Design review of a minibinder against a Stappiaceae DUF1488 protein

A phenylalanine stands at the start of a strand in the target, a DUF1488 domain-containing protein from Stappiaceae, just after a glycine-valine turn. A tyrosine and acidic residues flank the turn, and an arginine-bearing loop lies nearby. The binder is an 87-residue helical minibinder that meets this site with a loop and its second, third and fifth helices.

Target sequence: MALNFPNQSRSFDPGRQSIRFTGYDGVFEISVFVQVDLLRRVTDKPMSDETLCLAAFDGMRKKVEGHVSKAYSRRRGATLILTADDIK

Starting binder sequence: SAEDARFAAFFAARGIRQNPEPSGAFAREYRAAGKTRREIKDFLRDKLRDRLAEHPDDPEVRAVDVEALVDEVYRSALKHAGLKDQN

All structures and outcomes here are computed, so every statement about binding is a prediction and none is a measurement.

When S23→A + F26→V + E54→L is applied to the starting design, binding is predicted to weaken. In the start, the binder's S23 and F26, on helix 2, rest against target V27, and F26 also covers target G26. Binder E54, on helix 3, lies against target G77 and hydrogen-bonds to the backbone of A78. The mutant has no reliable modelled placement, but valine offers less surface than phenylalanine and a leucine side chain cannot hydrogen-bond, so either loss could contribute.

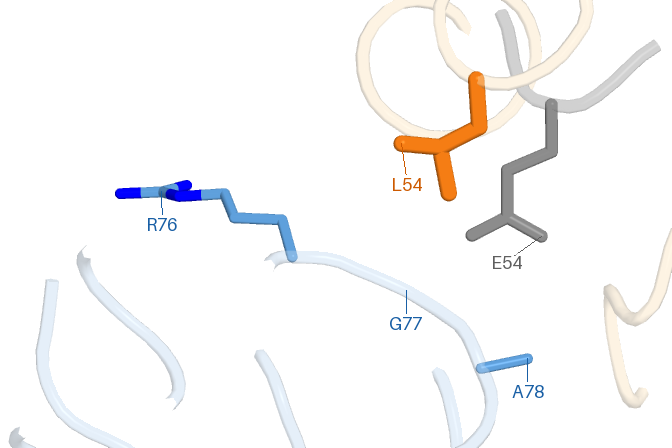
E54→L is shown with the old side chain in gray, the new one in orange, and target R76, G77 and A78 in blue. Only one of the repeated predictions is pictured each time, with dashes for its possible hydrogen bonds; a bond that most other predictions lack is treated as absent in the text.

The mutant R17→M + N19→L has far lower predicted affinity than the start. Both positions lie in the binder's loop. R17 pairs backbone to backbone with target E29, packs against it and forms a salt bridge with it, while N19 hydrogen-bonds to target Y24 and E29. The mutant does not settle into a dependable complex. Its hydrophobic side chains probably leave this polar strand edge without partners.

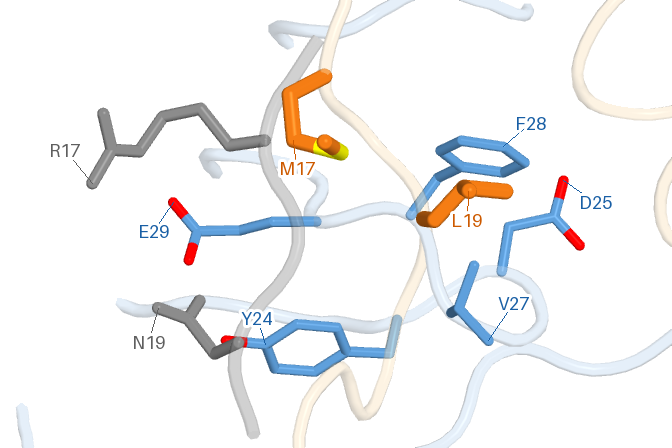
R17→M + N19→L is overlaid on the earlier design's pose, beside target Y24, F28 and E29.

Putting R17→A + F26→A into the binder makes predicted affinity fall sharply. Alanine removes both the long side chain that lies along target E29 and the ring that covers target G26 and V27. Glycine leaves its backbone exposed, which suits a flat aromatic partner. How the mutant would sit is uncertain, and the cost cannot be divided between the substitutions.

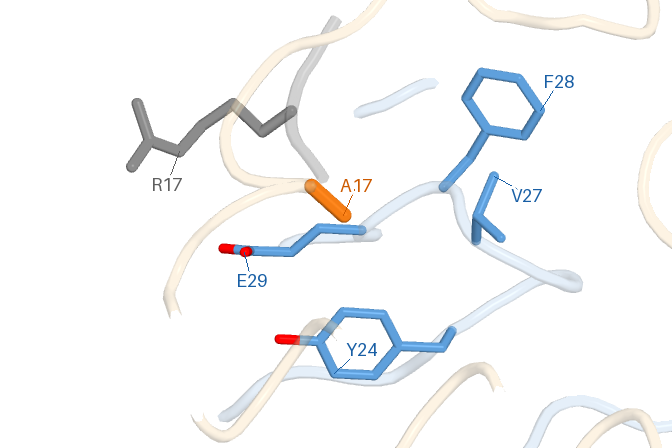
R17→A is shown with target Y24, V27, F28 and E29.

Between the start and the Q18→M + S23→Q mutant, the better predicted binder is the start. There, the binder's loop residue Q18 lies against target V27 and F28, and its S23 also meets V27. Glutamine may be too bulky for the space that serine occupies, but without a trustworthy model of the mutant this remains a guess.

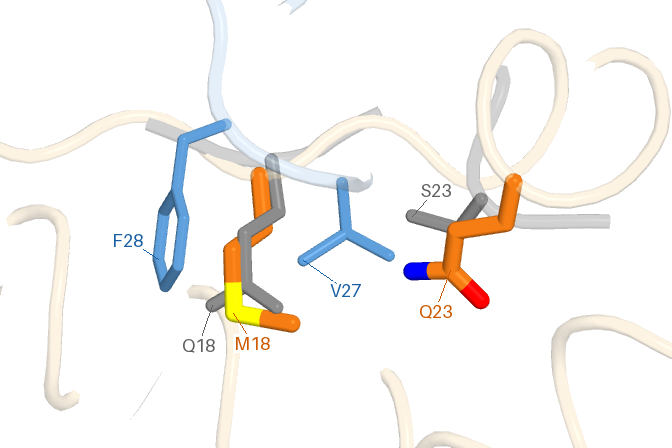
Q18→M + S23→Q is shown next to target V27 and F28.

The change K47→R + A77→V is predicted to stabilize binding. On binder helix 3, R47 does what lysine did: it packs against target D25 and F28, forms a salt bridge with D25 and sits near the like charge of target R76. On helix 5, A77 only grazes target V27, whereas V77 packs against it. That added hydrophobic contact could help, as could arginine's broader charged group, but neither is tested alone. Both substitutions are carried forward in the best design so far.

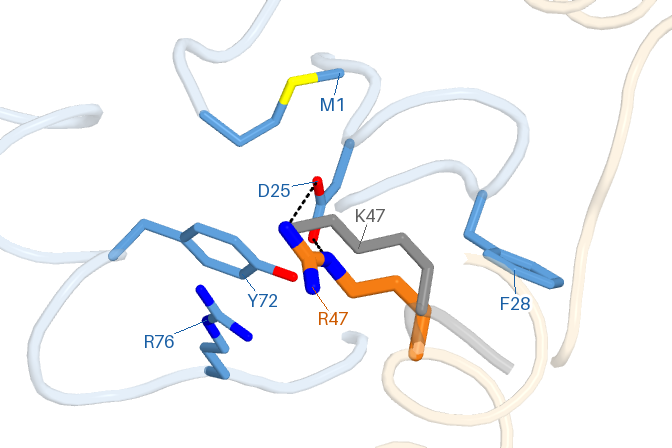
K47→R is shown among target D25, F28, Y72 and R76.

With F43→H + E54→L installed, the design is expected to be a far inferior binder. In the best design so far, F43 on helix 3 contacts target M1 and G26, and E54 holds the target loop at G77 and A78. No convincing arrangement emerges for the mutant. Histidine is a smaller, more polar cover for the turn, and leucine again gives up the side-chain hydrogen bond, so both are plausible causes.

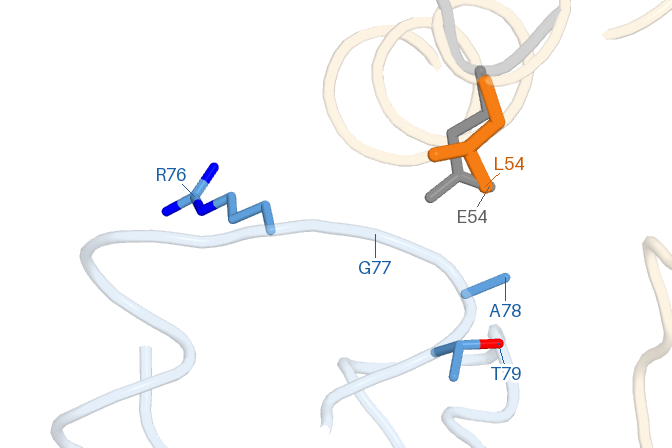
E54→L is superimposed on the earlier design's pose, near target R76, G77, A78 and T79.

When N19→P + P22→I + V77→M is applied, modelled binding weakens greatly. Proline lacks the amide side chain that binder N19 offers to target Y24 and E29, and it restricts the loop backbone. The other substitutions replace binder P22, which rests on target Y24, and lengthen the side chain facing target V27. The mutant's contacts are unresolved, though disruption around Y24 is a reasonable inference.

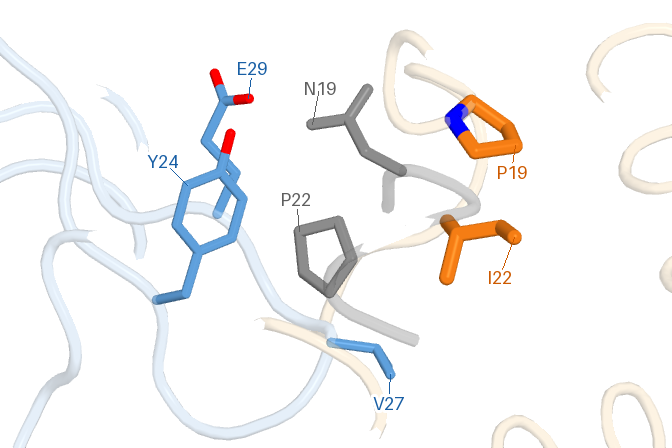
N19→P + P22→I is shown with target Y24, V27 and E29.

The mutant R17→E + R47→Y has much lower predicted affinity than the best design so far. Binder R17 lies along target E29, and binder R47 forms a salt bridge with target D25. The mutant cannot be placed with confidence, but in the old arrangement it would set an acid beside E29 and take a positive partner from D25. Both changes appear ill suited to these acidic flanks.

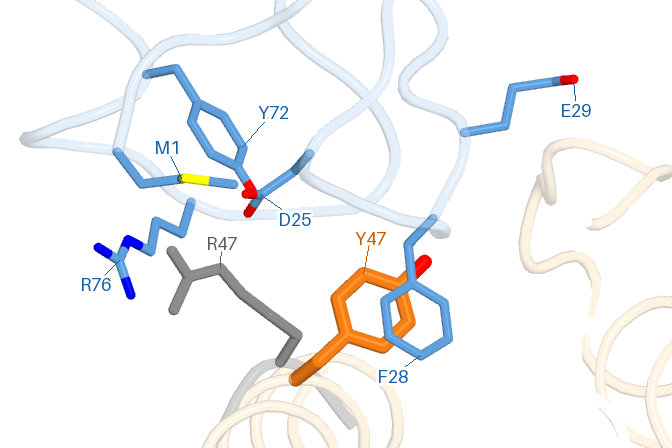
R47→Y is overlaid on the earlier design's pose, with target D25, F28, Y72 and R76.

Putting I16→F + F43→V + V73→E into the binder makes predicted affinity drop steeply. Beforehand, the binder's loop residue I16 packs against target F28, its F43 covers target M1 and G26, and its V73, on helix 5, lightly touches V27 and F28. There is no reliable structure afterward. A larger ring may crowd F28, valine may uncover the turn, and glutamate would bring charge into hydrophobic surroundings.

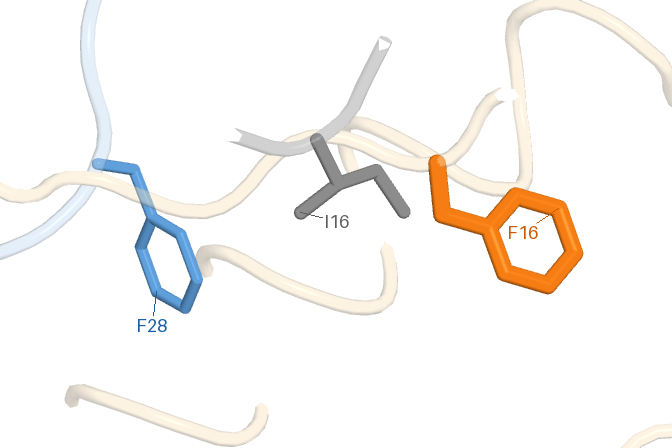
I16→F is superimposed on the earlier design's pose, beside target F28.

Between the best design so far and the Q18→R + V73→I mutant, the better predicted binder is the mutant. Binder Q18 contacts only target F28 in the preceding model, while R18 reaches both V27 and F28. Binder I73 packs against F28, which valine only brushed. Elsewhere, binder R51 gains contact with F28 and a hydrogen bond to target Y72. Fuller enclosure of the hydrophobic turn may explain the gain, and both substitutions are kept.

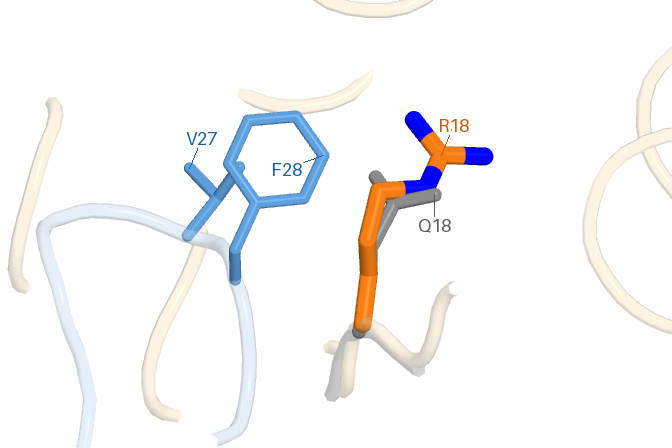
Q18→R is shown against target V27 and F28.

The change L44→F + D50→K is predicted to be strongly destabilizing for binding. On binder helix 3, L44 fits against target V27 and D50 forms a salt bridge with target R76. The mutant yields no dependable pose. Lysine would turn that attraction into repulsion, and a rigid ring may not fit where leucine does.

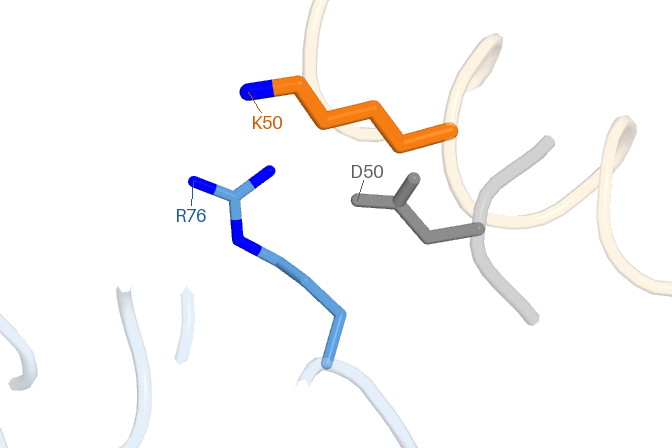
D50→K is shown beside target R76.

With R17→K + I73→V installed, the design is expected to bind far less well. Binder K17 keeps the backbone hydrogen bond and packing with target E29, but its charge now lies near target R20. Binder V73 makes no steady contact, where isoleucine met target F28. The binder also loses the packing of E54 on target G77 and of V77 on target V27, although its R51 gains a salt bridge with target D25. Repulsion and looser packing may both contribute.

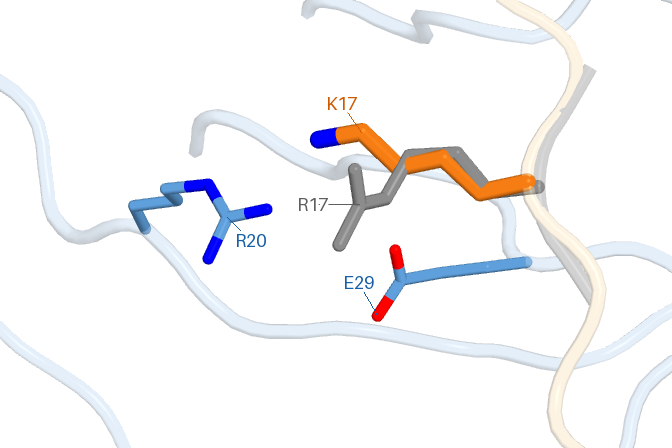
R17→K is shown with target R20 and E29.

When R18→Q + V77→A is applied, predicted binding stays about the same. Both restored residues only skim target V27, where their predecessors packed against it. The binder loses the contact of I16 with target F28 and the backbone bond of R17 to target E29. Meanwhile its L44 shifts from V27 to F28, its F43 reaches target D25, and its R51 hydrogen-bonds to the E29 backbone. These changes seem to offset one another, and the best design so far retains R18 and V77.

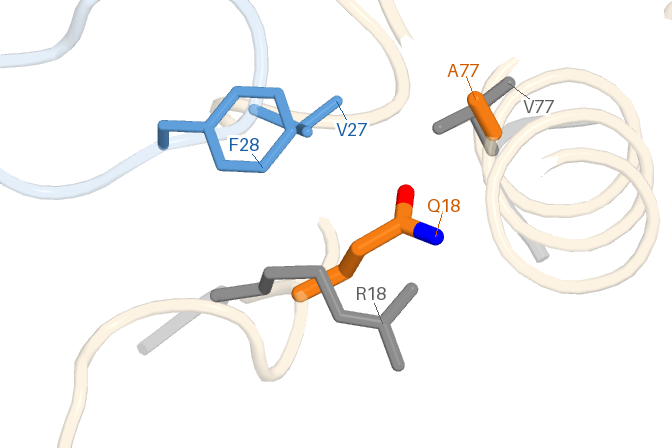
R18→Q + V77→A is shown around target V27 and F28.

The mutant L44→Y + L48→M + D50→M has far lower computed affinity than the best design so far. Along binder helix 3, Y44 touches target G26 as well as V27, but M48 scarcely reaches target F28, against which leucine packed. M50 still lies on target R76 but cannot form the salt bridge. Binder R18 and F26 lose V27, and binder N19 trades its hydrogen bond to target Y24 for a backbone bond to V27. New packing, of binder F11 on F28 and N19 on target E29, apparently does not compensate.

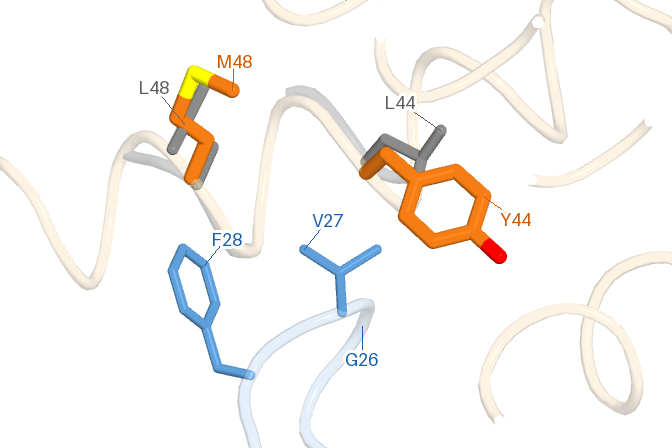
L44→Y + L48→M is shown with target G26, V27 and F28, with the old binder overlaid on the new pose.

Putting Y30→Q + I73→V + V77→A into the binder makes predicted affinity rise. Binder Y30, on helix 2, packs against target M1, whereas Q30 has no lasting target contact. On helix 5, V73 and A77 keep only glancing contact with the target's V27 and F28 patch. All three positions lose packing, so the contacts do not explain the gain. This mutant becomes the best design so far, with positions 73 and 77 back at their starting residues.

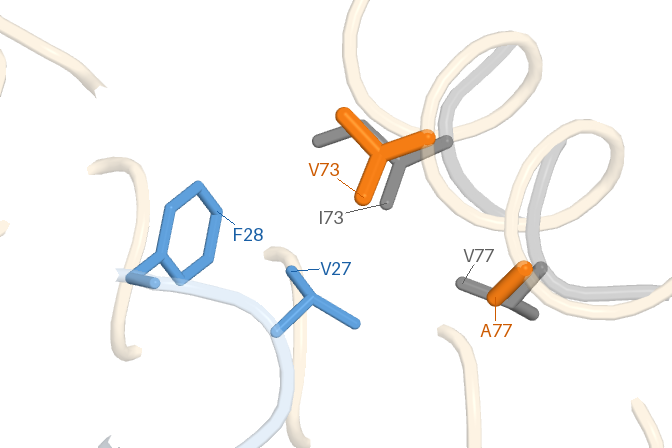
I73→V + V77→A is shown near target V27 and F28.

Between the best design so far and the F26→V + R47→H mutant, the former is predicted to bind better by a wide margin. Its F26 spans target G26 and V27, and its R47 lies across target D25 and F28. The mutant's position on the target is unclear. Valine probably covers less of the turn, and histidine, short and mostly neutral, is unlikely to preserve the salt bridge with D25.

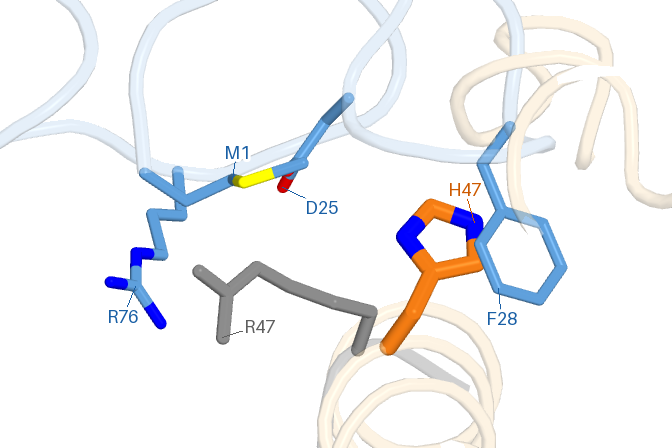
R47→H is overlaid on the earlier design's pose, among target M1, D25, F28 and R76.

The change R17→K + R51→F is predicted to destabilize binding. Binder K17 again keeps its contacts with target E29 while approaching the positive charge of target R20. On helix 3, R51 lies against target G77 and A78, whereas F51 contacts target F28, I30 and G77. Binder F43 and L44 also gain contacts, with target D25 and F28 respectively. Both mutants containing K17 fare poorly, which points toward the lysine, although neither isolates it.

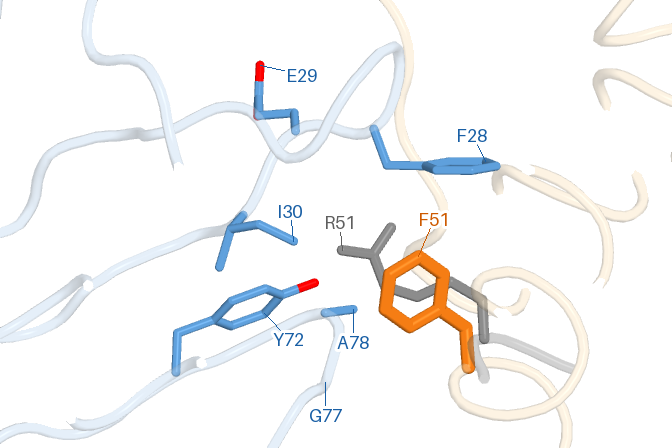
R51→F is shown with target F28, I30, G77 and A78.

The best design overall is the one produced by Y30→Q + I73→V + V77→A. It differs from the start by Q18→R + Y30→Q + K47→R, is predicted to bind far better, and has a confidently modelled interface.

Final binder sequence: SAEDARFAAFFAARGIRRNPEPSGAFAREQRAAGKTRREIKDFLRDRLRDRLAEHPDDPEVRAVDVEALVDEVYRSALKHAGLKDQN

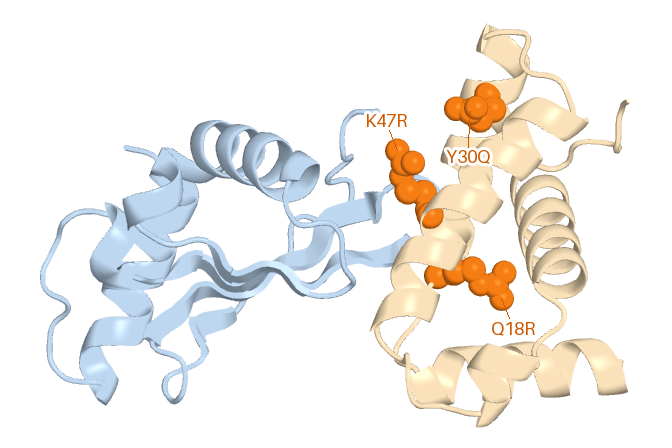
The whole final complex is shown with the target in pale blue, the binder in pale orange, and the side chains that differ from the start as orange spheres.

The predictions favor a binder that encloses target G26, V27 and F28 in closely fitting hydrophobic side chains. On the binder, that means aromatic F26 and F43 over the glycine, aliphatic I16, L44 and L48 around the valine and phenylalanine, and a small S23 and long R18 alongside. Binder positions 73 and 77 can remain valine and alanine, since more packing there does not consistently improve predicted binding.

Around that core, the predictions favor matched polar partners. Binder R17 runs along target E29, binder N19 hydrogen-bonds to target Y24 and E29, and binder P22 rests on Y24. Binder R47 pairs with target D25, binder D46 and D50 with target R76, and binder E54 with the backbone of target A78. Because every mutant combines substitutions, each single-position preference is an inference. Taken together, the predictions argue against replacing the binder's R17, even with lysine, shrinking its phenylalanines at the turn, putting a ring at position 44 or a charge at 73, and stripping the polar groups from positions 19, 47, 50 and 54.